User: One aspartate stands out on this target, a PARP-type domain-containing protein from Bacteroidaceae: the starting antibody Fv puts both an arginine and a glutamate beside it.

Target: MPKEINRRKPIARKQHKCNFCGGIIEKGEKYDNATLEFDGTVYTWKSHLHCLNIASEIDDYDEEGISEDDFATWINEYVHDNHYDDEIDDICVEWQNKSIPELAKMIDKELHIELK

Starting Fv: VH: EVQLVESGGGLVQPGGSLRLSCAASGLKSGLREMSWVRQAPGKGLEWVSVFRYMGKTYNADSVKGRFTISRDNSKNTLYLQMNSLRAEDTAVYYCARHLRLGSMGVWGQGTTVTVSS VL: DIQMTQSPSSLSASVGDRVTITCRASQSVGIFLNWYQQKPGKAPKLLIYAASKLHSGVPSRFSGSGSGTDFTLTISSLQPEDFAIYYCQEYNFKTNLSTFGPGTKVDIK

The predicted pose of the binder on its target:
């Protein structure tokens, strides 16, 4: 497991790449910025807050933690597990042709639907 | 149209074993997500076990360690291996195919398991 | 573990009545709540998924509402074929476990 050296939730002053979904963290967006250490290497891990929320739902990983590939795999498994349409023998039309960043937003929204 | 037919139920003594089968027809590919659900005489529905799309399996606490869900994709058949059977396992056992968000949209007719001395 | 309750446990109603059945979860299940109808000697049938979405082929007199812990199934005008037992079912996407409610019997008055 990577060691957490530092973690902050700043406002982005420029665009950044999310290390989970590969999508854009926009200027003005609050995001997670972690400084991690693994096997003697110190590095930064920047993520959308919604992608960090999703990553917290992902089960145990090896010493390296959750990669971009692991995240994408989990996203695709979630969609296939929860949004499959037997009539067309494919995932539901609303979920088709979406990028990993788009799917992450849709999943985070679905997991956090609030009462009205 | 997907259809499910359970078989393998019967009378068995406590401590015995039984394997249930669920044959699926009308599939385009694979069984995908399937569950076993049981109903004791005069009682409500109880979820028992699930086989998820990517091959992970999960069991209710009441059967954990005793029941094993599995499948044979070449035969489009889901199985429930039941070991160390108890009287409280007496029920009609249904297999069900999942749709969205954990819902079960296609059900078989059920097969009866009776665990009695 | 998530515990499910249903109210009432049984009711008697006449054809044409509006019937309301409630389901309560011991902790929030979001919208991961499904409703089923079961007639004697038959397998259950899915009515409502995702708290409020009508399954294909289910009559529009059935509707569902709620989120979190409190959910309602409504039959707007009860028909003779609606006398059955109704079950709610939660799905926990974190544990991959599921729990059915104890059921609500709807009988003819």
């Amino acid at each position: 497991m990577p060691k957490e050296i530092n973690r902050r939730k700043p406002i982005a002053r420029k665009q950044h790449k999310c290390n989970f979904c590969g999508g854009i963290i926009e200027k003005g967006e609050k995001y997670d910025n972690a400084t991690l250490e693994f096997d003697g290497t110190v590095y930064t891990w920047k993520s959308h807050l919604h992608c960090l929320n999703i990553a917290s739902e992902i089960d145990d990983y090896d010493e390296e933690g959750i990669s971009e590939d692991d995240f994408a795999t989990w996203i695709n498994e979630y969609v296939h597990d929860n949004h499959y349409d037997d009539e067309i023998d494919d995932i539901c039309v609303e979920w088709q042709n979406k990028s990993i960043p788009e799917l992450a937003k849709m999943i985070d929204k679905e997991l956090h639907i609030e009462l009205k | 149209e997907v259809q499910l037919v359970e078989s393998g139920g019967g009378l068995v003594q406590p401590g015995g074993s039984l394997r249930l089968s669920c044959a699926a027809s009308g599939l385009k590919s694979g069984l995908r997500e399937m569950s076993w659900v049981r109903q004791a005489p005069g009682k409500g529905l109880e979820w028992v076990s699930v086989f998820r799309y990517m091959g992970k399996t999960y069991n209710a606490d009441s059967v954990k360690g005793r029941f094993t869900i599995s499948r044979d994709n070449s035969k489009n058949t889901l199985y429930l291996q039941m070991n160390s059977l108890r009287a409280e396992d007496t029920a009609v056992y249904y297999c069900a195919r999942h749709l969205r968000l954990g819902s079960m949209g296609v059900w078989g007719q059920g097969t009866t398991v009776t665990v009695s001395s | 573990d998530i515990q499910m309750t249903q109210s009432p446990s049984s009711l008697s109603a006449s054809v044409g009545d509006r019937v309301t059945i409630t389901c309560r979860a011991s902790q929030s299940v979001g919208i991961f709540l499904n409703w089923y109808q079961q007639k004697p000697g038959k397998a259950p049938k899915l009515l409502i998924y995702a708290a409020s979405k009508l399954h294909s082929g289910v009559p529009s007199r059935f509707s569902g509402s709620g989120s979190g812990t409190d959910f309602t199934l409504t039959i707007s005008s009860l028909q003779p074929e609606d006398f059955a037992i109704y079950y709610c079912q939660e799905y926990n996407f974190k544990t991959n476990l599921s729990t059915f409610g104890p059921g609500t019997k709807v009988d003819i008055k």

Where does the Fv sit?

Model: That aspartate is target D81, on a helix beside heavy R52 and E33. The heavy chain also reaches a neighbouring loop, while the light chain lies against target E57, L111 and I113. Numbering is sequential along each chain. Every structure and outcome here is a computed prediction, with nothing measured.

User: Rate heavy M54R with light G30R: helps, hurts, or neutral?

Model: Helps, in the prediction, so this mutant becomes the running best. In CDR-H2, methionine only rests against target E77, whereas arginine adds salt bridges to E77 and D81. In CDR-L1, glycine makes no steady contact, but arginine pairs with target E57 and hydrogen-bonds to the L111 backbone. Both bring positive charge to acidic patches, though their contributions cannot be separated.

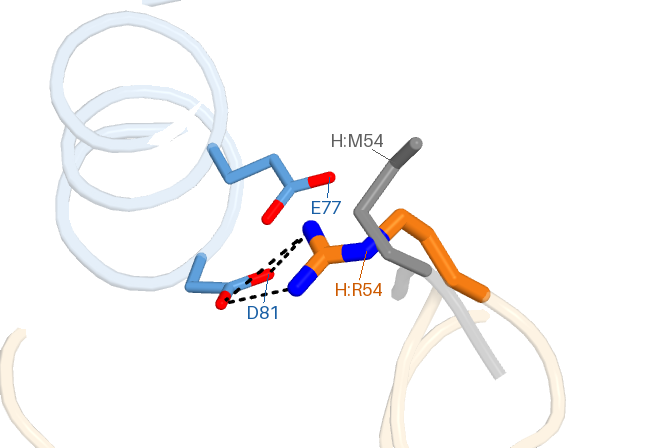
Heavy M54R beside target E77 and D81, with the old side chain gray, the new one orange and target residues blue. In every panel, a dashed line is a polar contact in that particular model; a bond that most other predictions lack is treated as absent in the text.

User: Any binding penalty from heavy R32L?

Model: Yes, a predicted penalty, so arginine stays. Leucine keeps this CDR-H1 position against target Y84 but cannot supply arginine's hydrogen bond to the H80 backbone. Heavy R54 also loses both salt bridges. Packing alone seems insufficient here.

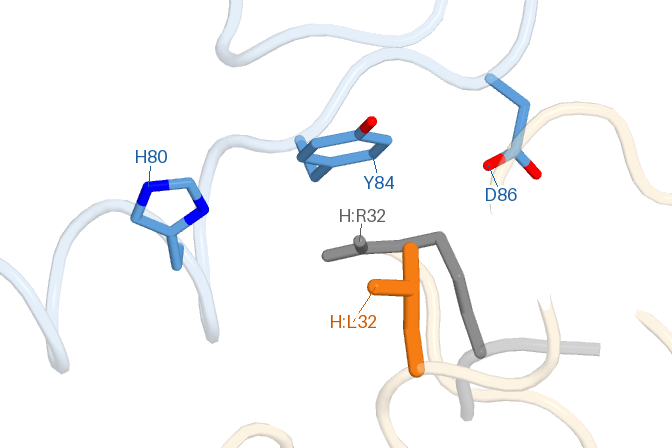
Heavy R32L with target H80, Y84 and D86.

User: Is heavy R32F with light I31Y bad news for binding?

Model: Yes, very bad news in the prediction, and both are dropped. They remove the arginine that contacts target H80 and Y84 and the CDR-L1 isoleucine that lies against target I113. The mutant cannot be placed reliably on the target, so there are no new contacts to explain the loss.

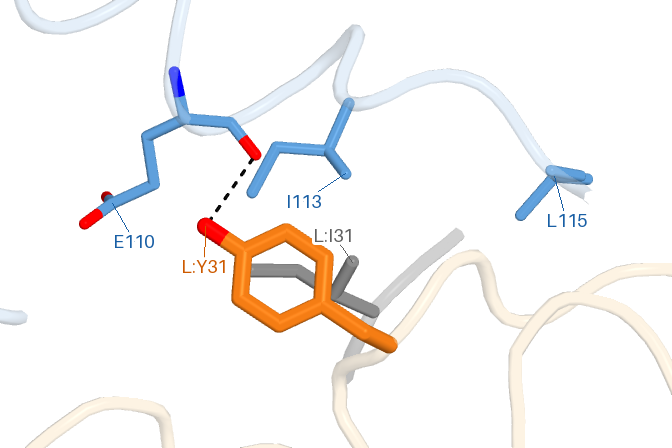
Light I31Y with target E110, I113 and L115.

User: Briefly: heavy K56R plus light F93L, and binding?

Model: Predicted binding improves, and both join the running best. In CDR-H2, lysine has no lasting contact, while arginine bridges target E77 and D81, although heavy R54 gives up its own bridge to D81. In CDR-L3, leucine touches the same target residues as phenylalanine: E57, W74, Y78 and L111. Arginine's broad charged tip is a plausible cause, but neither replacement appears alone.

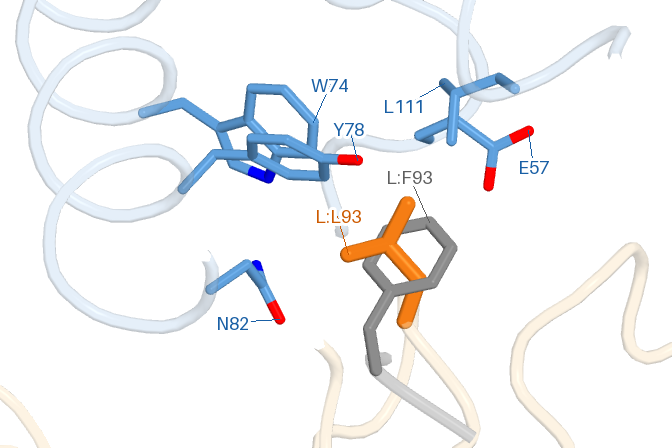
Light F93L among target E57, W74, Y78, N82 and L111.

User: Does heavy R54S favour binding or disfavour it?

Model: Neither, the prediction suggests, and the running best stands. Serine still touches target E77 but loses the salt bridge. That bridge appears dispensable, perhaps because heavy R56 now pairs with E77 too.

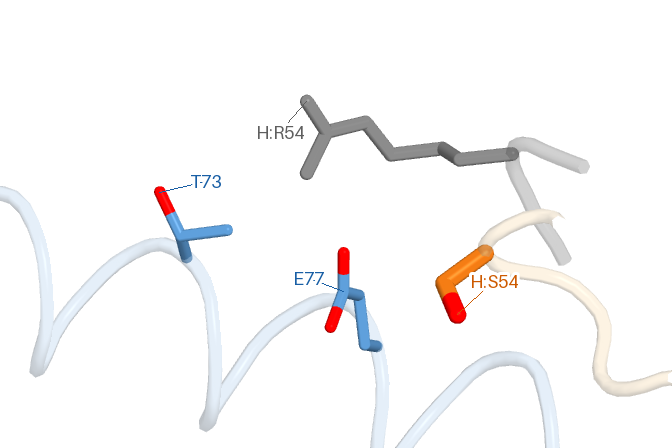
Heavy R54S near target T73 and E77.

User: Is heavy G102Q deleterious to binding?

Model: No, it is predicted to be advantageous and is carried forward. Glycine in CDR-H3 only grazes target N82. Glutamine hydrogen-bonds to N82 and to the D81 backbone. As the only replacement, it earns the credit, probably because its amide reaches polar groups that glycine leaves unengaged.

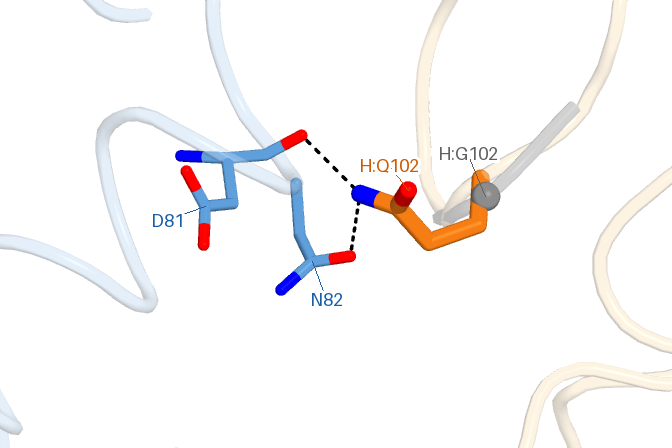
Heavy G102Q with target D81 and N82.

User: How would you rate heavy L101W?

Model: It hurts predicted binding, so leucine stays. Leucine lies against target N82 and H83, with a backbone-to-backbone hydrogen bond to N82. Tryptophan adds contact with target E110, but the backbone bond shifts to D81, and heavy R100 loses its bonds to target H83 and E94. The bulky ring probably unsettles CDR-H3.

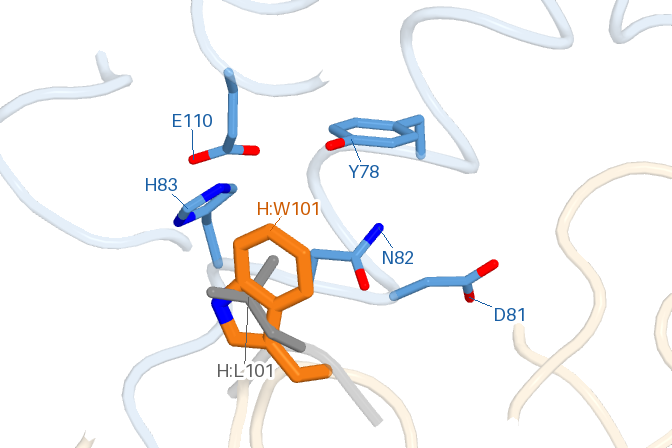
Heavy L101W among target Y78, D81, N82, H83 and E110.

User: Any penalty from heavy Y53D and R54A with light S52I?

Model: None predicted, and no bonus either, so none is kept. Tyrosine lies against target E77 and H80, whereas aspartate leaves E77 and hydrogen-bonds to H80. Alanine forfeits the E77 salt bridge. In CDR-L2, isoleucine settles against target L115, which serine only brushes. Gains and losses may cancel.

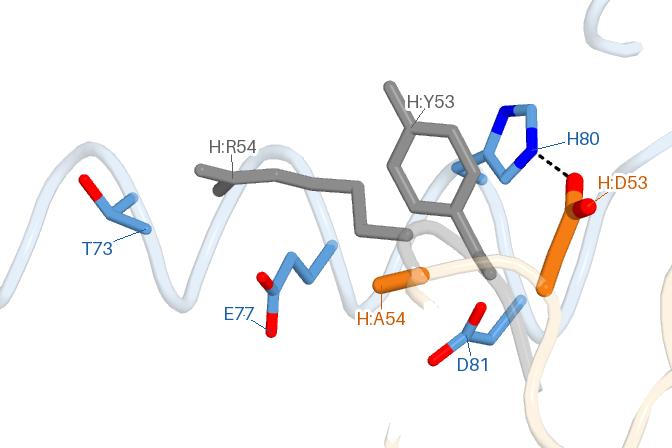
Heavy Y53D and R54A near target T73, E77, H80 and D81.

User: Is heavy E33N with light K94H bad news?

Model: Neither good nor bad in the prediction, and the running best is unchanged. In CDR-H1, asparagine trades a like-charge encounter with target D81 for a hydrogen bond. In CDR-L3, histidine loses lysine's bond to the target S56 backbone and only skims the surface. One effect may mask the other.

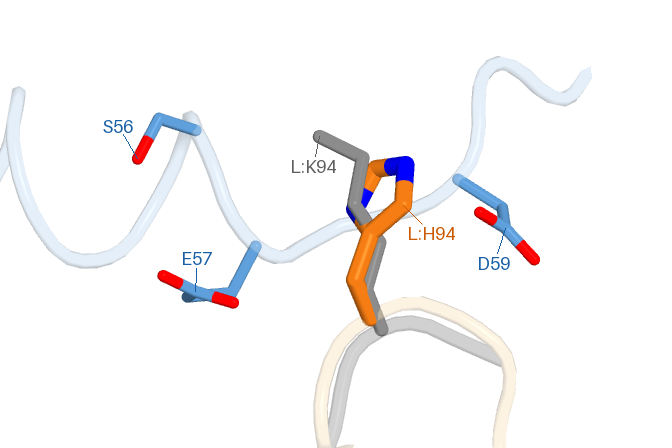
Light K94H near target S56, E57 and D59.

User: Briefly, what about heavy R97K and R100H with light K94Y?

Model: They impair predicted binding and are dropped. In CDR-H3, lysine preserves the salt bridge to target D86, but histidine loses arginine's bridge to E94 and its hydrogen bond to H83. Tyrosine exchanges the bond to target S56 for contact with E57. The shorter, mostly uncharged histidine is a likely culprit, though it is not isolated.

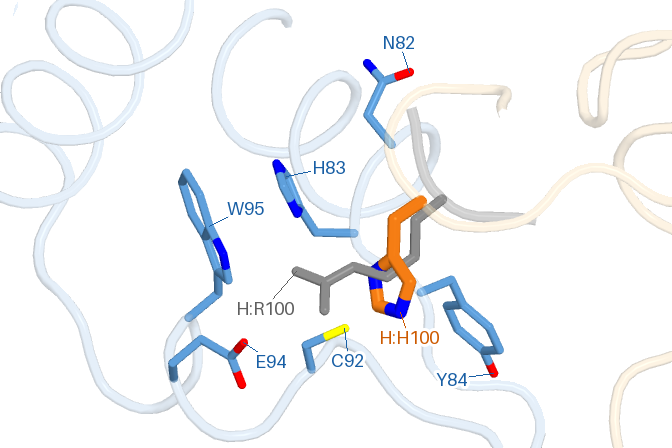
Heavy R100H with target N82, H83, Y84, C92, E94 and W95.

User: Do heavy L101T and Q102Y favour binding or disfavour it?

Model: They strongly disfavour it in the prediction, so neither is kept. Threonine retains a backbone bond to target N82 but loses leucine's packing on N82 and H83. Tyrosine, like glutamine, hydrogen-bonds to target D81 and N82, yet heavy R100 loses C92 and E94. Those hydrogen bonds apparently cannot make up for a poorly seated loop.

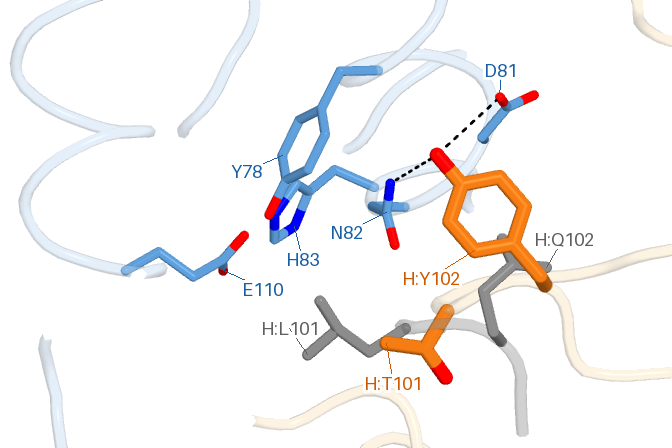
Heavy L101T and Q102Y among target Y78, D81, N82, H83 and E110.

User: Are heavy E33N, R52K and G55D together deleterious?

Model: No, they are computed to be advantageous, and all enter the running best. Asparagine removes the negative charge beside target D81 and hydrogen-bonds to the H80 backbone. Lysine keeps arginine's salt bridge to D81, and position 55 has no steady contact before or after. Less repulsion may contribute, but E33N brings no gain when paired with light K94H, so the credit stays with the group.

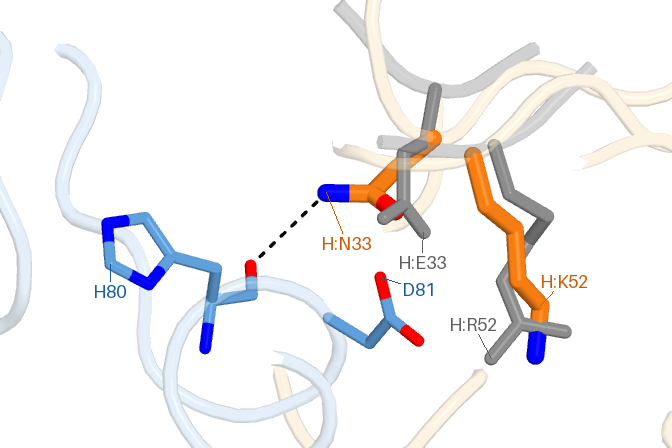
Heavy E33N and R52K beside target H80 and D81.

User: Rate heavy R56N.

Model: Neutral, as predicted binding goes, so arginine remains. Salt bridges to target E77 and D81 give way to a hydrogen bond with E77, and heavy K52 loses its bridge too. Heavy N33 and the heavy Y53 backbone gain hydrogen bonds to D81, which may compensate.

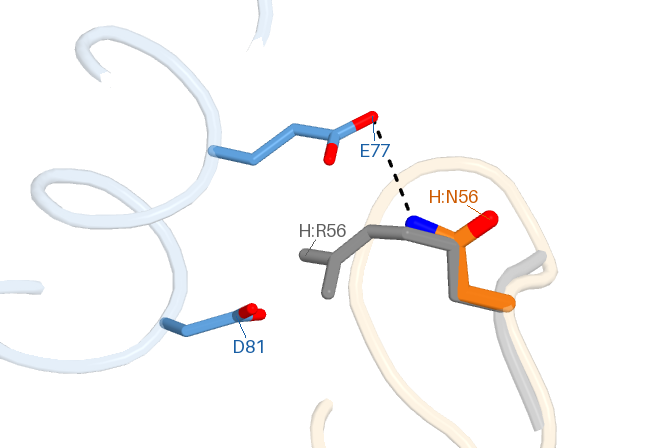
Heavy R56N with target E77 and D81.

User: Any penalty from heavy K52T and R54N with light S52D?

Model: No predicted penalty or bonus, and they are left out. Threonine loses the salt bridge to target D81, while asparagine replaces the E77 bridge with a hydrogen bond. Aspartate, like serine, scarcely reaches target L115. Heavy N33 and Y53 again bond to D81, suggesting that neutral donors can stand in for charge.

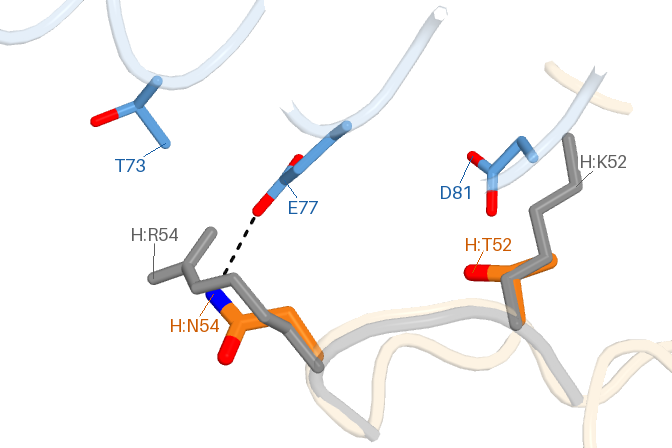
Heavy K52T and R54N near target T73, E77 and D81.

User: Is heavy R54W with light K94L bad news?

Model: Yes, predicted binding falls, and both are dropped. Tryptophan touches target E77 without arginine's salt bridge, and leucine rests on target E57 instead of bonding to the S56 backbone. Small residues at heavy 54 also lose that bridge without harm, so the cause may be tryptophan's bulk or the hydrophobic replacement of light K94.

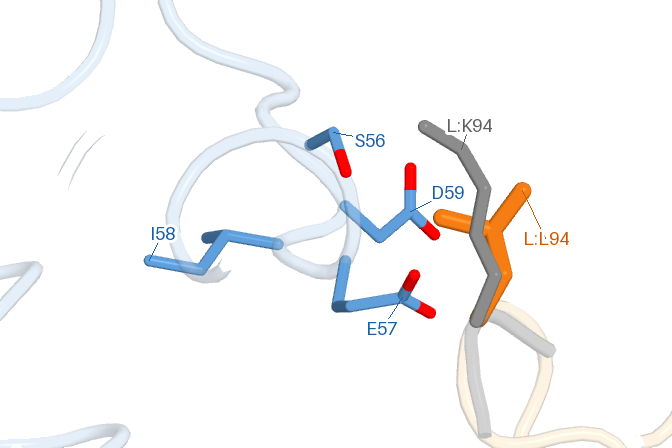
Light K94L near target S56, E57, I58 and D59.

User: Which design is best overall?

Model: The one with heavy E33N, R52K, M54R, G55D, K56R and G102Q, plus light G30R and F93L. Its predicted binding is far better than the start's, and its interface is modelled with confidence.

Final Fv: VH: EVQLVESGGGLVQPGGSLRLSCAASGLKSGLRNMSWVRQAPGKGLEWVSVFKYRDRTYNADSVKGRFTISRDNSKNTLYLQMNSLRAEDTAVYYCARHLRLQSMGVWGQGTTVTVSS VL: DIQMTQSPSSLSASVGDRVTITCRASQSVRIFLNWYQQKPGKAPKLLIYAASKLHSGVPSRFSGSGSGTDFTLTISSLQPEDFAIYYCQEYNLKTNLSTFGPGTKVDIK

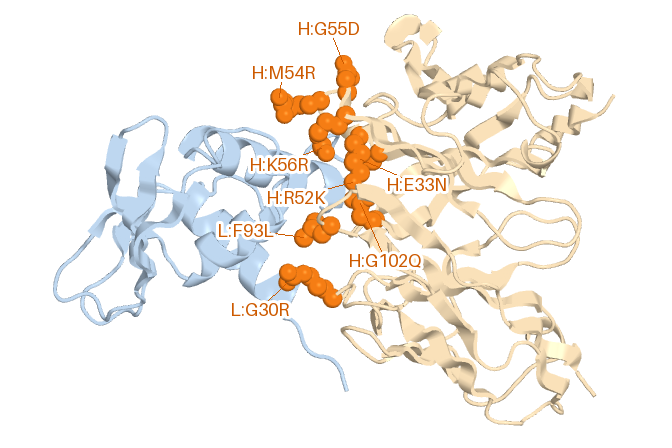
The whole final complex, with the target pale blue, the binder pale orange and side chains that differ from the start as orange spheres.

User: What does this target want from a binder?

Model: The predictions favour positive charges and hydrogen-bond donors facing its acidic surface. CDR-H3 looks especially demanding: a basic residue at heavy 97 for target D86, arginine at 100 for E94, leucine at 101 against N82 and H83, and glutamine at 102 for N82 and the D81 backbone. Heavy 32 does best as arginine, beside target Y84.

Around target E77 and D81, heavy 52, 54 and 56 supply charge, but each can give way to a smaller polar residue while basic neighbours remain. The favoured design also has neutral asparagine at heavy 33. On the light chain, it has R30 for target E57, K94 for the S56 backbone, and hydrophobic I31, F32 and L93 against the patch around target Y78, L111 and I113.

The predictions argue against leucine at heavy 32 and tryptophan at heavy 101. With less certainty, since the replacements come in groups, they discourage threonine at heavy 101, losing heavy R100, aromatic rings at heavy 32, 54 and 102 or light 31, and leucine or tyrosine at light 94.